Interviewer: The target is the archaeal mannose-1-phosphate guanylyltransferase RfbM: MSLVRRDSEVGREQAAGARKTYIQWLIDRRDGAPNFELRKFTLEPGGEIPAHLHPDIEHEQYVLRGEYTITLDGKPYKVGPGTAIFIPANTVHSYRNDGDEPAEFLCIIPRREKYGVVWVEEERGSR

The starting nanobody is: QVQLVESGGGLVQPGGSLRLSCAASGFTIGDSSMTWVRQAPGKGPEWIATILDSGRTLYADSTKGRFTISRDNAKNTLYLQMTSLKPEDTALYYCARVAISENLLSGKTYRGPGTQVTVSS

Predicted starting complex, target first:
């Protein structure tokens, strides 16, 4: 079944393991999507996703609004609207919004029965 | 009470070999995907290798062909066989259990305290 809806119709949830970061699952398996899931992330000012990696999945990302820093295998990149980002499986990555405005990006992931995560630098849940 | 404890590190000359062990308790190692990560002084963490719960192995380009990840399910132990060691391999090596995550960001990573490998002449 095809589907058209506005992102305002999709609930946002706080991203676990992160600070001041929210996810909207815009199109996913609950809609019948068989191969990919489309997510929108919001990094509020001071938002952070600590360094981590995912075995066996990649991300394709596209920046919609604002600026933030993404660090890929230790190399930081300041990114803004119109930037496309490819993150291969097992790539250590982190995000930080050091600005005073929200940043937003799309993230496409392959659909899997289960996902994995390894937090490699900061154990945010222990602090 | 998941626990991971690494051993087998030490001082070795360039070109040498070491076998790191990661003893697991509180879970069955063969039911999980497991990862080796290293961190050199003043550098960020670096992924080295993963063995998936299926048994499939994946390796970082920097150590591919020199390092081998394996496990012994009967001993509940993960291994990293390292050969042709170079000074740039000097780091704290730790193992971690890959957390299952429905949303890619949930889940607690259990890791050991690490074992130091120093490659120096």
């Amino acid at each position: 079944m095809s589907l058209v809806r506005r992102d305002s119709e999709v609930g946002r949830e706080q991203a676990a393991g992160a600070r001041k970061t929210y996810i909207q699952w815009l199109i996913d398996r609950r809609d019948g999507a068989p191969n990919f899931e489309l997510r929108k992330f919001t990094l509020e000012p001071g938002g952070e996703i600590p360094a981590h990696l995912h075995p066996d999945i990649e991300h394709e990302q596209y920046v919609l609004r604002g600026e933030y820093t993404i660090t890929l295998d230790g190399k930081p990149y300041k990114v803004g609207p119109g930037t496309a980002i490819f993150i291969p499986a097992n790539t250590v990555h982190s995000y930080r919004n050091d600005g005073d405005e929200p940043a937003e990006f799309l993230c496409i992931i392959p659909r899997r029965e289960k996902y994995g995560v390894v937090w490699v630098e900061e154990e945010r849940g222990s602090r | 009470q998941v626990q991971l404890v690494e051993s087998g590190g030490g001082l070795v000359q360039p070109g040498g070999s070491l076998r790191l062990s990661c003893a697991a308790s509180g879970f069955t190692i063969g039911d999980s995907s497991m990862t080796w990560v290293r961190q050199a002084p003043g550098k960020g963490p670096e992924w080295i290798a993963t063995i998936l719960d299926s048994g499939r192995t994946l390796y970082a380009d920097s150590t591919k062909g020199r390092f081998t990840i394996s496990r012994d399910n009967a001993k509940n132990t993960l291994y990293l066989q390292m050969t042709s060691l170079k000074p740039e391999d000097t780091a704290l090596y730790y193992c971690a259990r890959v957390a299952i995550s429905e949303n890619l960001l949930s889940g607690k990573t259990y890791r050991g305290p690490g074992t130091q490998v120093t490659v120096s002449s």

Designer: All structures and binding changes here are computed predictions, not measurements.

Interviewer: Numbering sequentially along each chain, the first candidate makes Leu104→Gly and Leu105→Phe in the binder's CDR3. Leu104 rests against the target's His54, Ile57, Ile109 and Tyr115, and Leu105 against its Phe41, His52 and Trp119. What happens?

Designer: The pair is predicted to bind more weakly. Gly104 only grazes the target, while Phe105 meets its Ala16, Phe41 and Trp119. Glycine may leave the loop too flexible, though the swaps aren't separated.

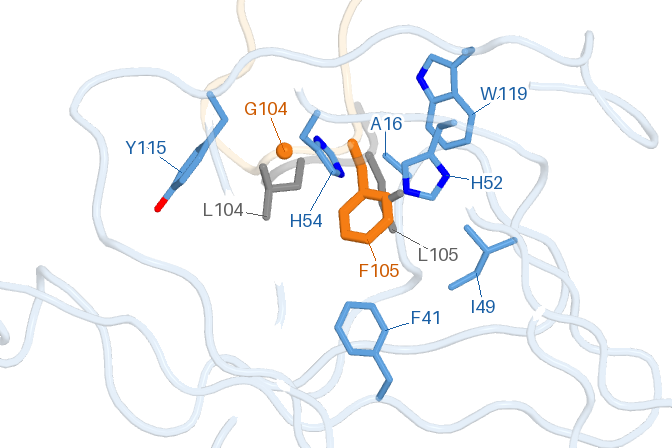
Leu104→Gly and Leu105→Phe are shown with old side chains gray, new ones orange, and target residues, including Phe41, His54 and Tyr115, blue. Only one of the repeated predictions is pictured each time, with dashes for its possible hydrogen bonds; only those that persist from model to model count as bonds in the text.

Interviewer: What about Gly107→Arg in CDR3, where the glycine backbone hydrogen-bonds to the target's Trp119?

Designer: That is predicted to destabilize the complex. The bond disappears, and arginine merely brushes the target's Gly17, Trp119 and Ser126. The loop may need a backbone shape that glycine adopts more easily.

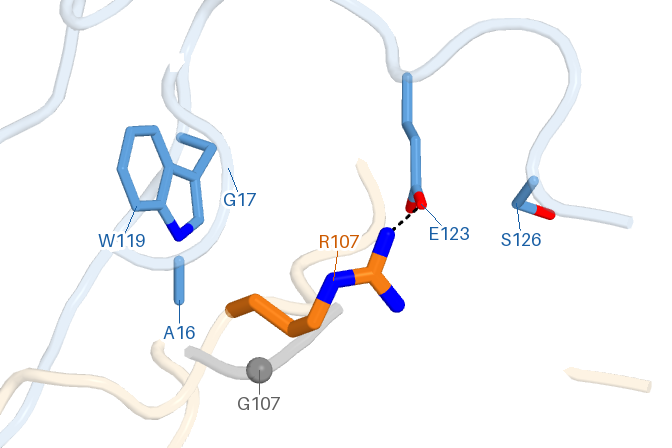
Gly107→Arg is shown with the target's Gly17, Trp119 and Ser126.

Interviewer: And Leu105→Met, replacing the leucine against the target's Phe41, His52 and Trp119?

Designer: It is predicted to be neutral, so leucine stays. Methionine keeps the target's Phe41 and Trp119 and trades His52 for Ala15, Ala16 and Ile49. This largely nonpolar patch seems to accept different hydrophobic shapes.

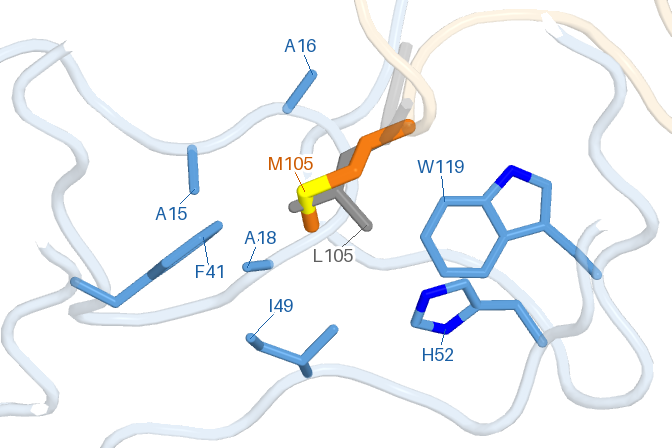
Leu105→Met appears among the target's Ala15, Ala16, Phe41, Ile49 and Trp119.

Interviewer: Val98 in CDR3 lies against the target's Pro55, Gly116 and Val118. How does Val98→Trp fare?

Designer: Weaker binding is predicted. Tryptophan reaches the same three residues, while the binder's Leu105 shifts from the target's Phe41 toward Ala16. The extra bulk may displace the loop.

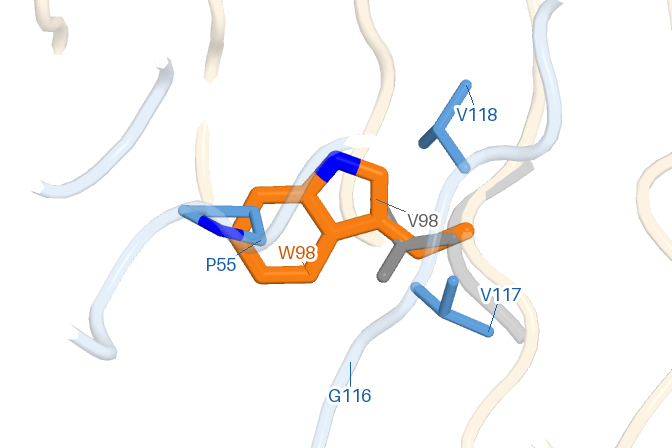
Val98→Trp is shown beside the target's Pro55, Gly116 and Val118.

Interviewer: Suppose Leu105→Phe comes with Ser106→Ala. The leucine occupies that nonpolar patch, and the serine skims the target's Ala16 and Val117.

Designer: Predicted binding is about the same, and neither swap is kept. Phe105 retains leucine's partners, adding the target's Ala16 and a backbone hydrogen bond to Trp119, while Ala106 stays peripheral. Again the patch appears tolerant.

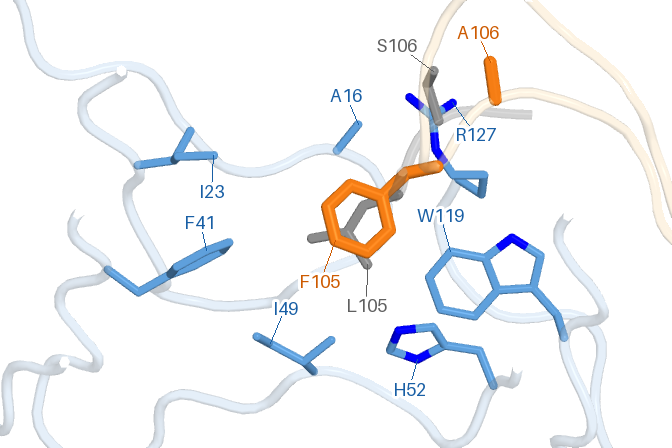
Leu105→Phe and Ser106→Ala appear with the target's Ala16, Phe41, His52 and Trp119.

Interviewer: Next are Glu102→Pro and Leu104→Pro in CDR3. Glu102 grazes the target's Trp25 and Tyr115, and Leu104 contacts its His54, Ile57, Ile109 and Tyr115.

Designer: Together they are predicted to stabilize the complex, and both enter the baseline. Pro102 lightly touches the target's Glu113, Lys114 and Tyr115, while Pro104 settles against Trp25 and Tyr115, giving up leucine's other partners. Proline restricts the backbone, so the loop may be held nearer its bound shape, but neither swap can take the credit alone.

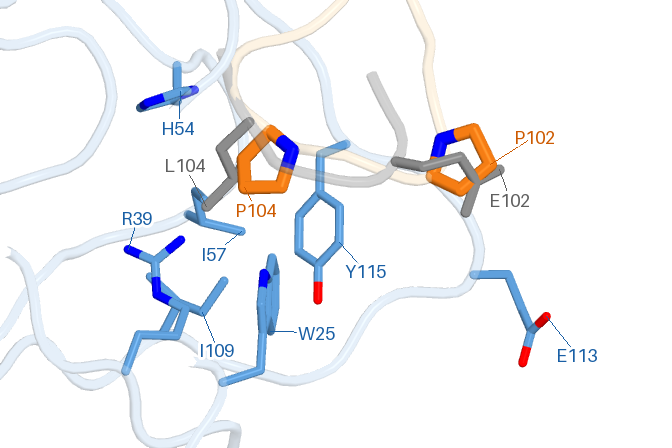
Glu102→Pro and Leu104→Pro are shown with the target's Trp25, Glu113 and Tyr115.

Interviewer: On that baseline, what do Leu58→Asn in CDR2 and Asn103→Asp in CDR3 do? Leu58 just reaches the target's Pro55 and Asn90, and Asn103 its Ala16 and Tyr115.

Designer: This candidate is predicted to bind more tightly and becomes the baseline. Asn58 has no lasting contact, Asp103 only skims the target's Ala16, Trp25 and Tyr115, and the binder's Trp47 loses a hydrogen bond to the target's Asn90. The contacts don't explain the gain.

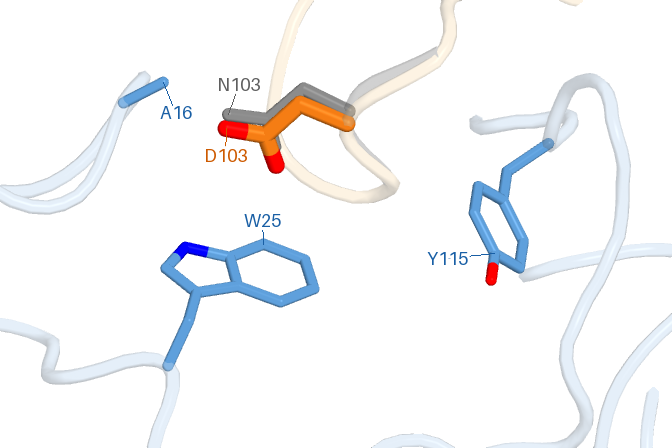
Asn103→Asp appears near the target's Ala16, Trp25 and Tyr115.

Interviewer: In CDR1, Thr35 sits against the target's Val118. What about Thr35→Phe?

Designer: It is predicted to be strongly deleterious. The ring keeps that contact and adds the target's Leu53 and Pro55. It may crowd a space better suited to a small residue.

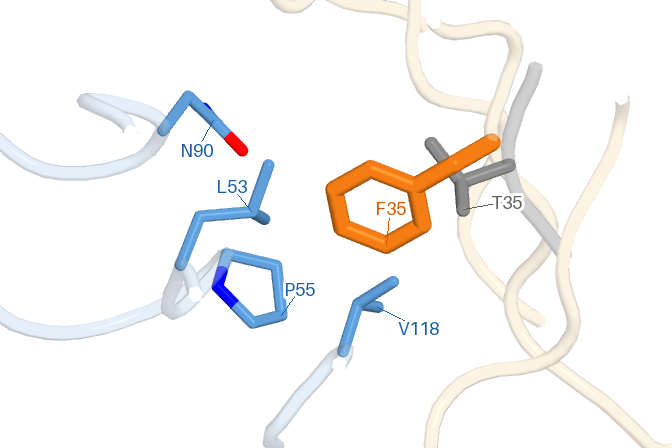
Thr35→Phe is shown with the target's Leu53, Pro55 and Val118.

Interviewer: Take Val98→Ile with Gly107→Asp. The valine contacts the target's Pro55, Gly116 and Val118, and the glycine bonds to its Trp119.

Designer: Much weaker binding is predicted. The nanobody can't be placed reliably on the target, so there are no new contacts to interpret. Both positions also fare poorly with the earlier, larger replacements, so either swap could contribute.

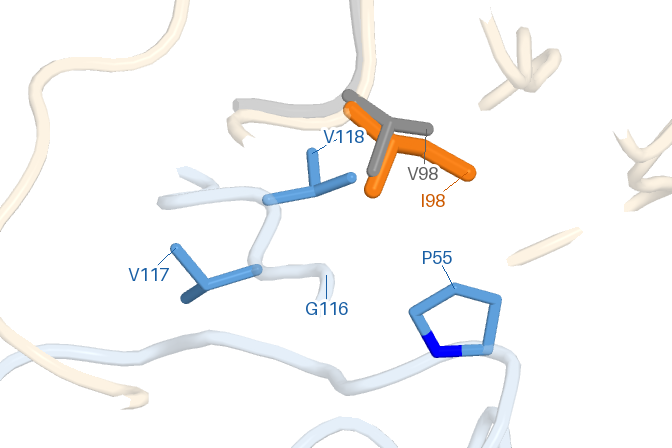
Val98→Ile is drawn with the target's Pro55, Gly116 and Val118.

Interviewer: What of Ala99→Lys and Ser101→Gly? These CDR3 residues form backbone-to-backbone hydrogen bonds with the target's Val117 and Tyr115, respectively.

Designer: They are predicted to destabilize the complex greatly. Both bonds survive, and the binder's Pro104 even gains the target's Ile57, so lost contacts aren't the explanation. Lysine may fit poorly beside the target strand, or glycine may loosen the pairing.

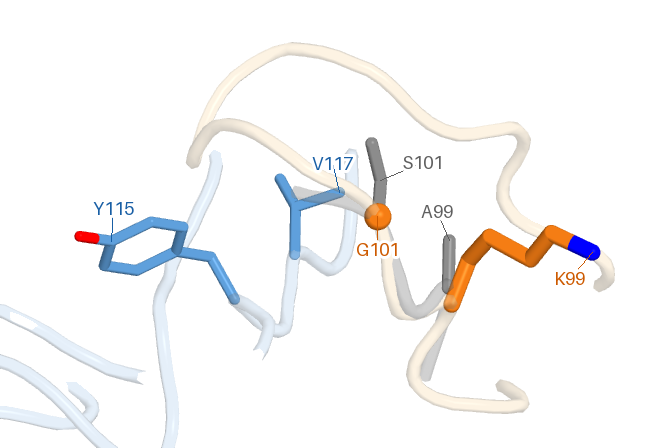
Ala99→Lys and Ser101→Gly appear beside the target's Tyr115 and Val117.

Interviewer: Now Ile100→Tyr with Leu105→Phe in CDR3. Ile100 leans on the target's Lys114, and Leu105 currently on its Ala16, Phe41, His52 and Trp119.

Designer: The combination is predicted to be deleterious. Tyr100 hydrogen-bonds to the target's Asp56 and contacts Tyr115 and Gly116. Phe105 loses the target's His52 and gains a backbone bond to Trp119, while the binder's Gly107 loses its own. Since Phe105 is tolerated alongside Ala106, tyrosine is the likelier cause, though it isn't isolated.

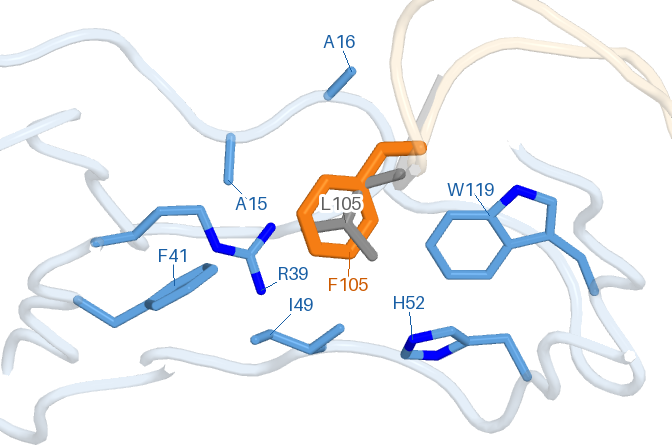
Leu105→Phe is shown among the target's Ala16, Phe41, His52 and Trp119.

Interviewer: And Ala99→Val alone, where the backbone pairs with the target's Val117?

Designer: That candidate is predicted to bind far more weakly. Valine keeps the hydrogen bond and adds packing against the same residue. I infer that a branched side chain is hard to accommodate where the two backbones run so close.

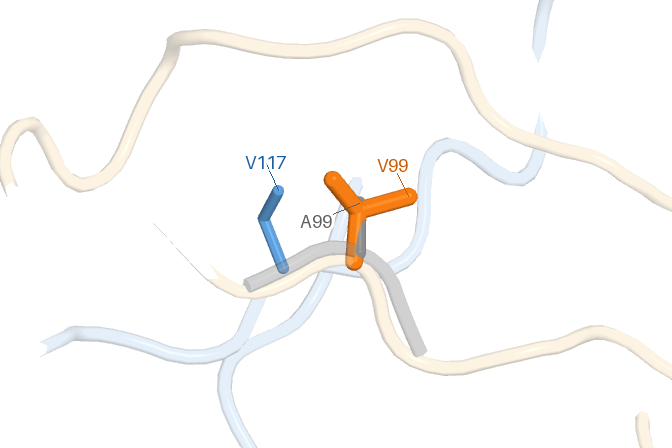
Ala99→Val appears next to the target's Val117.

Interviewer: In the baseline, Leu52 of CDR2 only brushes the target's Pro55. What does Leu52→Phe do?

Designer: It is predicted to be beneficial and joins the baseline. Phenylalanine lies against the target's Pro55 and Asp56. Aromatic faces often sit well on proline rings, so it probably turns a marginal contact into useful packing.

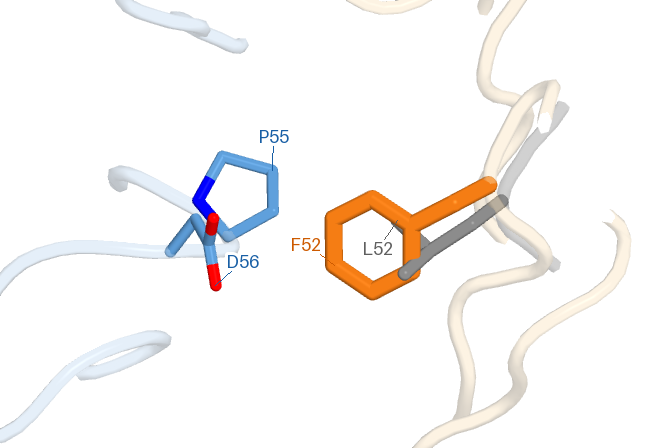
Leu52→Phe is shown with the target's Pro55 and Asp56.

Interviewer: How about Ala99→Ile with Ser106→Met? Ala99 pairs with the target's Val117, and Ser106 grazes its Ala16 and Val117.

Designer: The complex is predicted to be less stable. Ile99 keeps the backbone bond and presses on the target's Val117, while Met106 remains marginal. Bulk at position 99 is again a plausible cause, although the contacts don't show why the penalty is smaller than with valine alone.

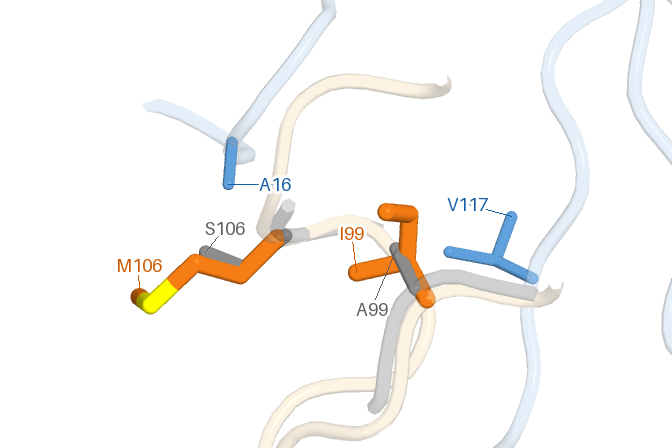
Ala99→Ile and Ser106→Met appear with the target's Ala16 and Val117.

Interviewer: And Ala99→Val with Ser101→Gly, at the two residues bonded to the backbone of the target's Val117 and Tyr115?

Designer: A large destabilization is predicted. Both bonds persist, with Val99 now also packing against the target's Val117. Valine alone carries a large penalty, so glycine's share is unclear.

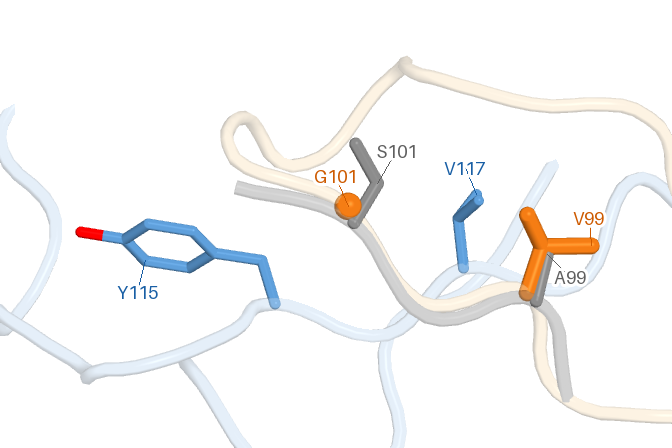
Ala99→Val and Ser101→Gly are drawn beside the target's Tyr115 and Val117.

Interviewer: Consider Pro104→Tyr with Leu105→Phe. The proline rests on the target's Trp25 and Tyr115, and the leucine on its Ala16, Phe41, His52 and Trp119.

Designer: This pair is predicted to bind much more weakly. Tyr104 keeps proline's partners, adds the target's Arg39, Ile57 and Ile109, and hydrogen-bonds to its His54 and His59. Phe105 also gains neighbors. Losing proline's restraint or fitting two large rings side by side may cost more than those contacts return.

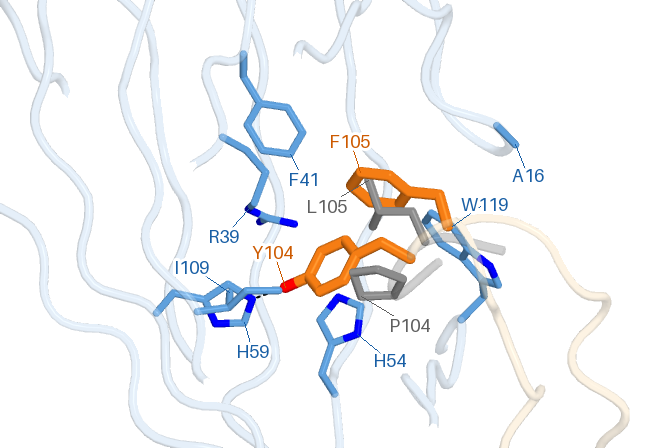
Pro104→Tyr and Leu105→Phe appear among the target's Arg39, Phe41, His54, His59 and Trp119.

Interviewer: Thr109 in CDR3 contacts the target's Val118 and Trp119 and hydrogen-bonds to the latter's backbone. What follows from Thr109→Val?

Designer: It is predicted to be deleterious. Valine still touches the target's Trp119 but loses Val118 and the hydrogen bond. The two side chains are similar in shape, which suggests that threonine's hydroxyl matters.

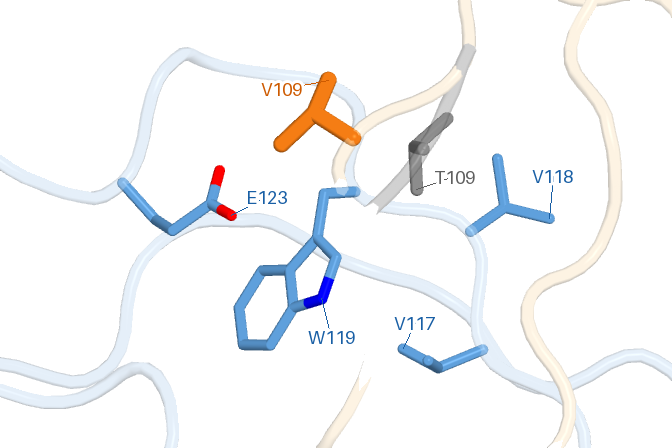
Thr109→Val is shown with the target's Val118 and Trp119.

Interviewer: Which candidate is best overall?

Designer: The baseline carrying Leu52→Phe, Leu58→Asn, Glu102→Pro, Asn103→Asp and Leu104→Pro. It is predicted to bind far more tightly than the starting nanobody, with a confidently modelled interface.

Its sequence is: QVQLVESGGGLVQPGGSLRLSCAASGFTIGDSSMTWVRQAPGKGPEWIATIFDSGRTNYADSTKGRFTISRDNAKNTLYLQMTSLKPEDTALYYCARVAISPDPLSGKTYRGPGTQVTVSS

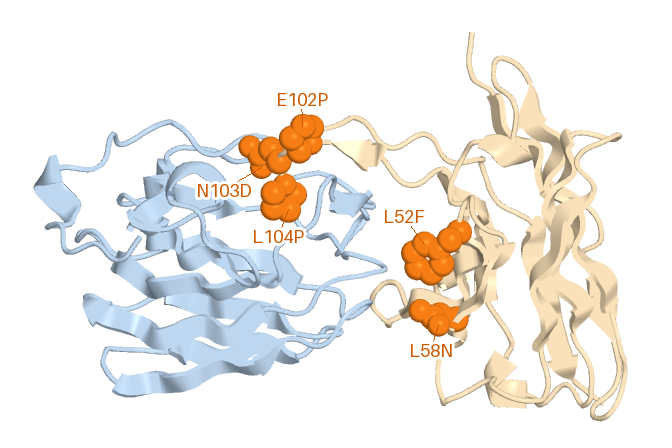
The whole final complex shows the target in pale blue and the binder in pale orange, with side chains that differ from the start as orange spheres.

Interviewer: So what does this target want from a binder?

Designer: The predictions favor a CDR3 that follows the target from Tyr115 to Trp119, held by backbone hydrogen bonds from the binder's Ala99, Ser101 and Gly107 and by the hydroxyl of Thr109. They favor compact side chains at binder positions 35, 98 and 99, and prolines at 102 and 104 as a pair. Position 105 suits a hydrophobic residue, with leucine and methionine about equal.

Outside CDR3, they favor an aromatic ring at binder position 52 against the target's Pro55 and Asp56. The binder's Arg56 forms a salt bridge with that aspartate, while framework Trp47 meets the target's Leu53 and Asn90, and framework Pro45 its Val120 and Glu121. The binder's Asn58 and Asp103 are favored together, for unclear reasons.

The changes to avoid are added bulk at binder positions 35, 98 and 99, replacing Gly107 and removing the hydroxyl at 109. Glycine or tyrosine at 104 is also disfavored, at least alongside Phe105. Extra contacts alone are a poor guide, since several candidates touch more of the target yet are predicted to bind more weakly.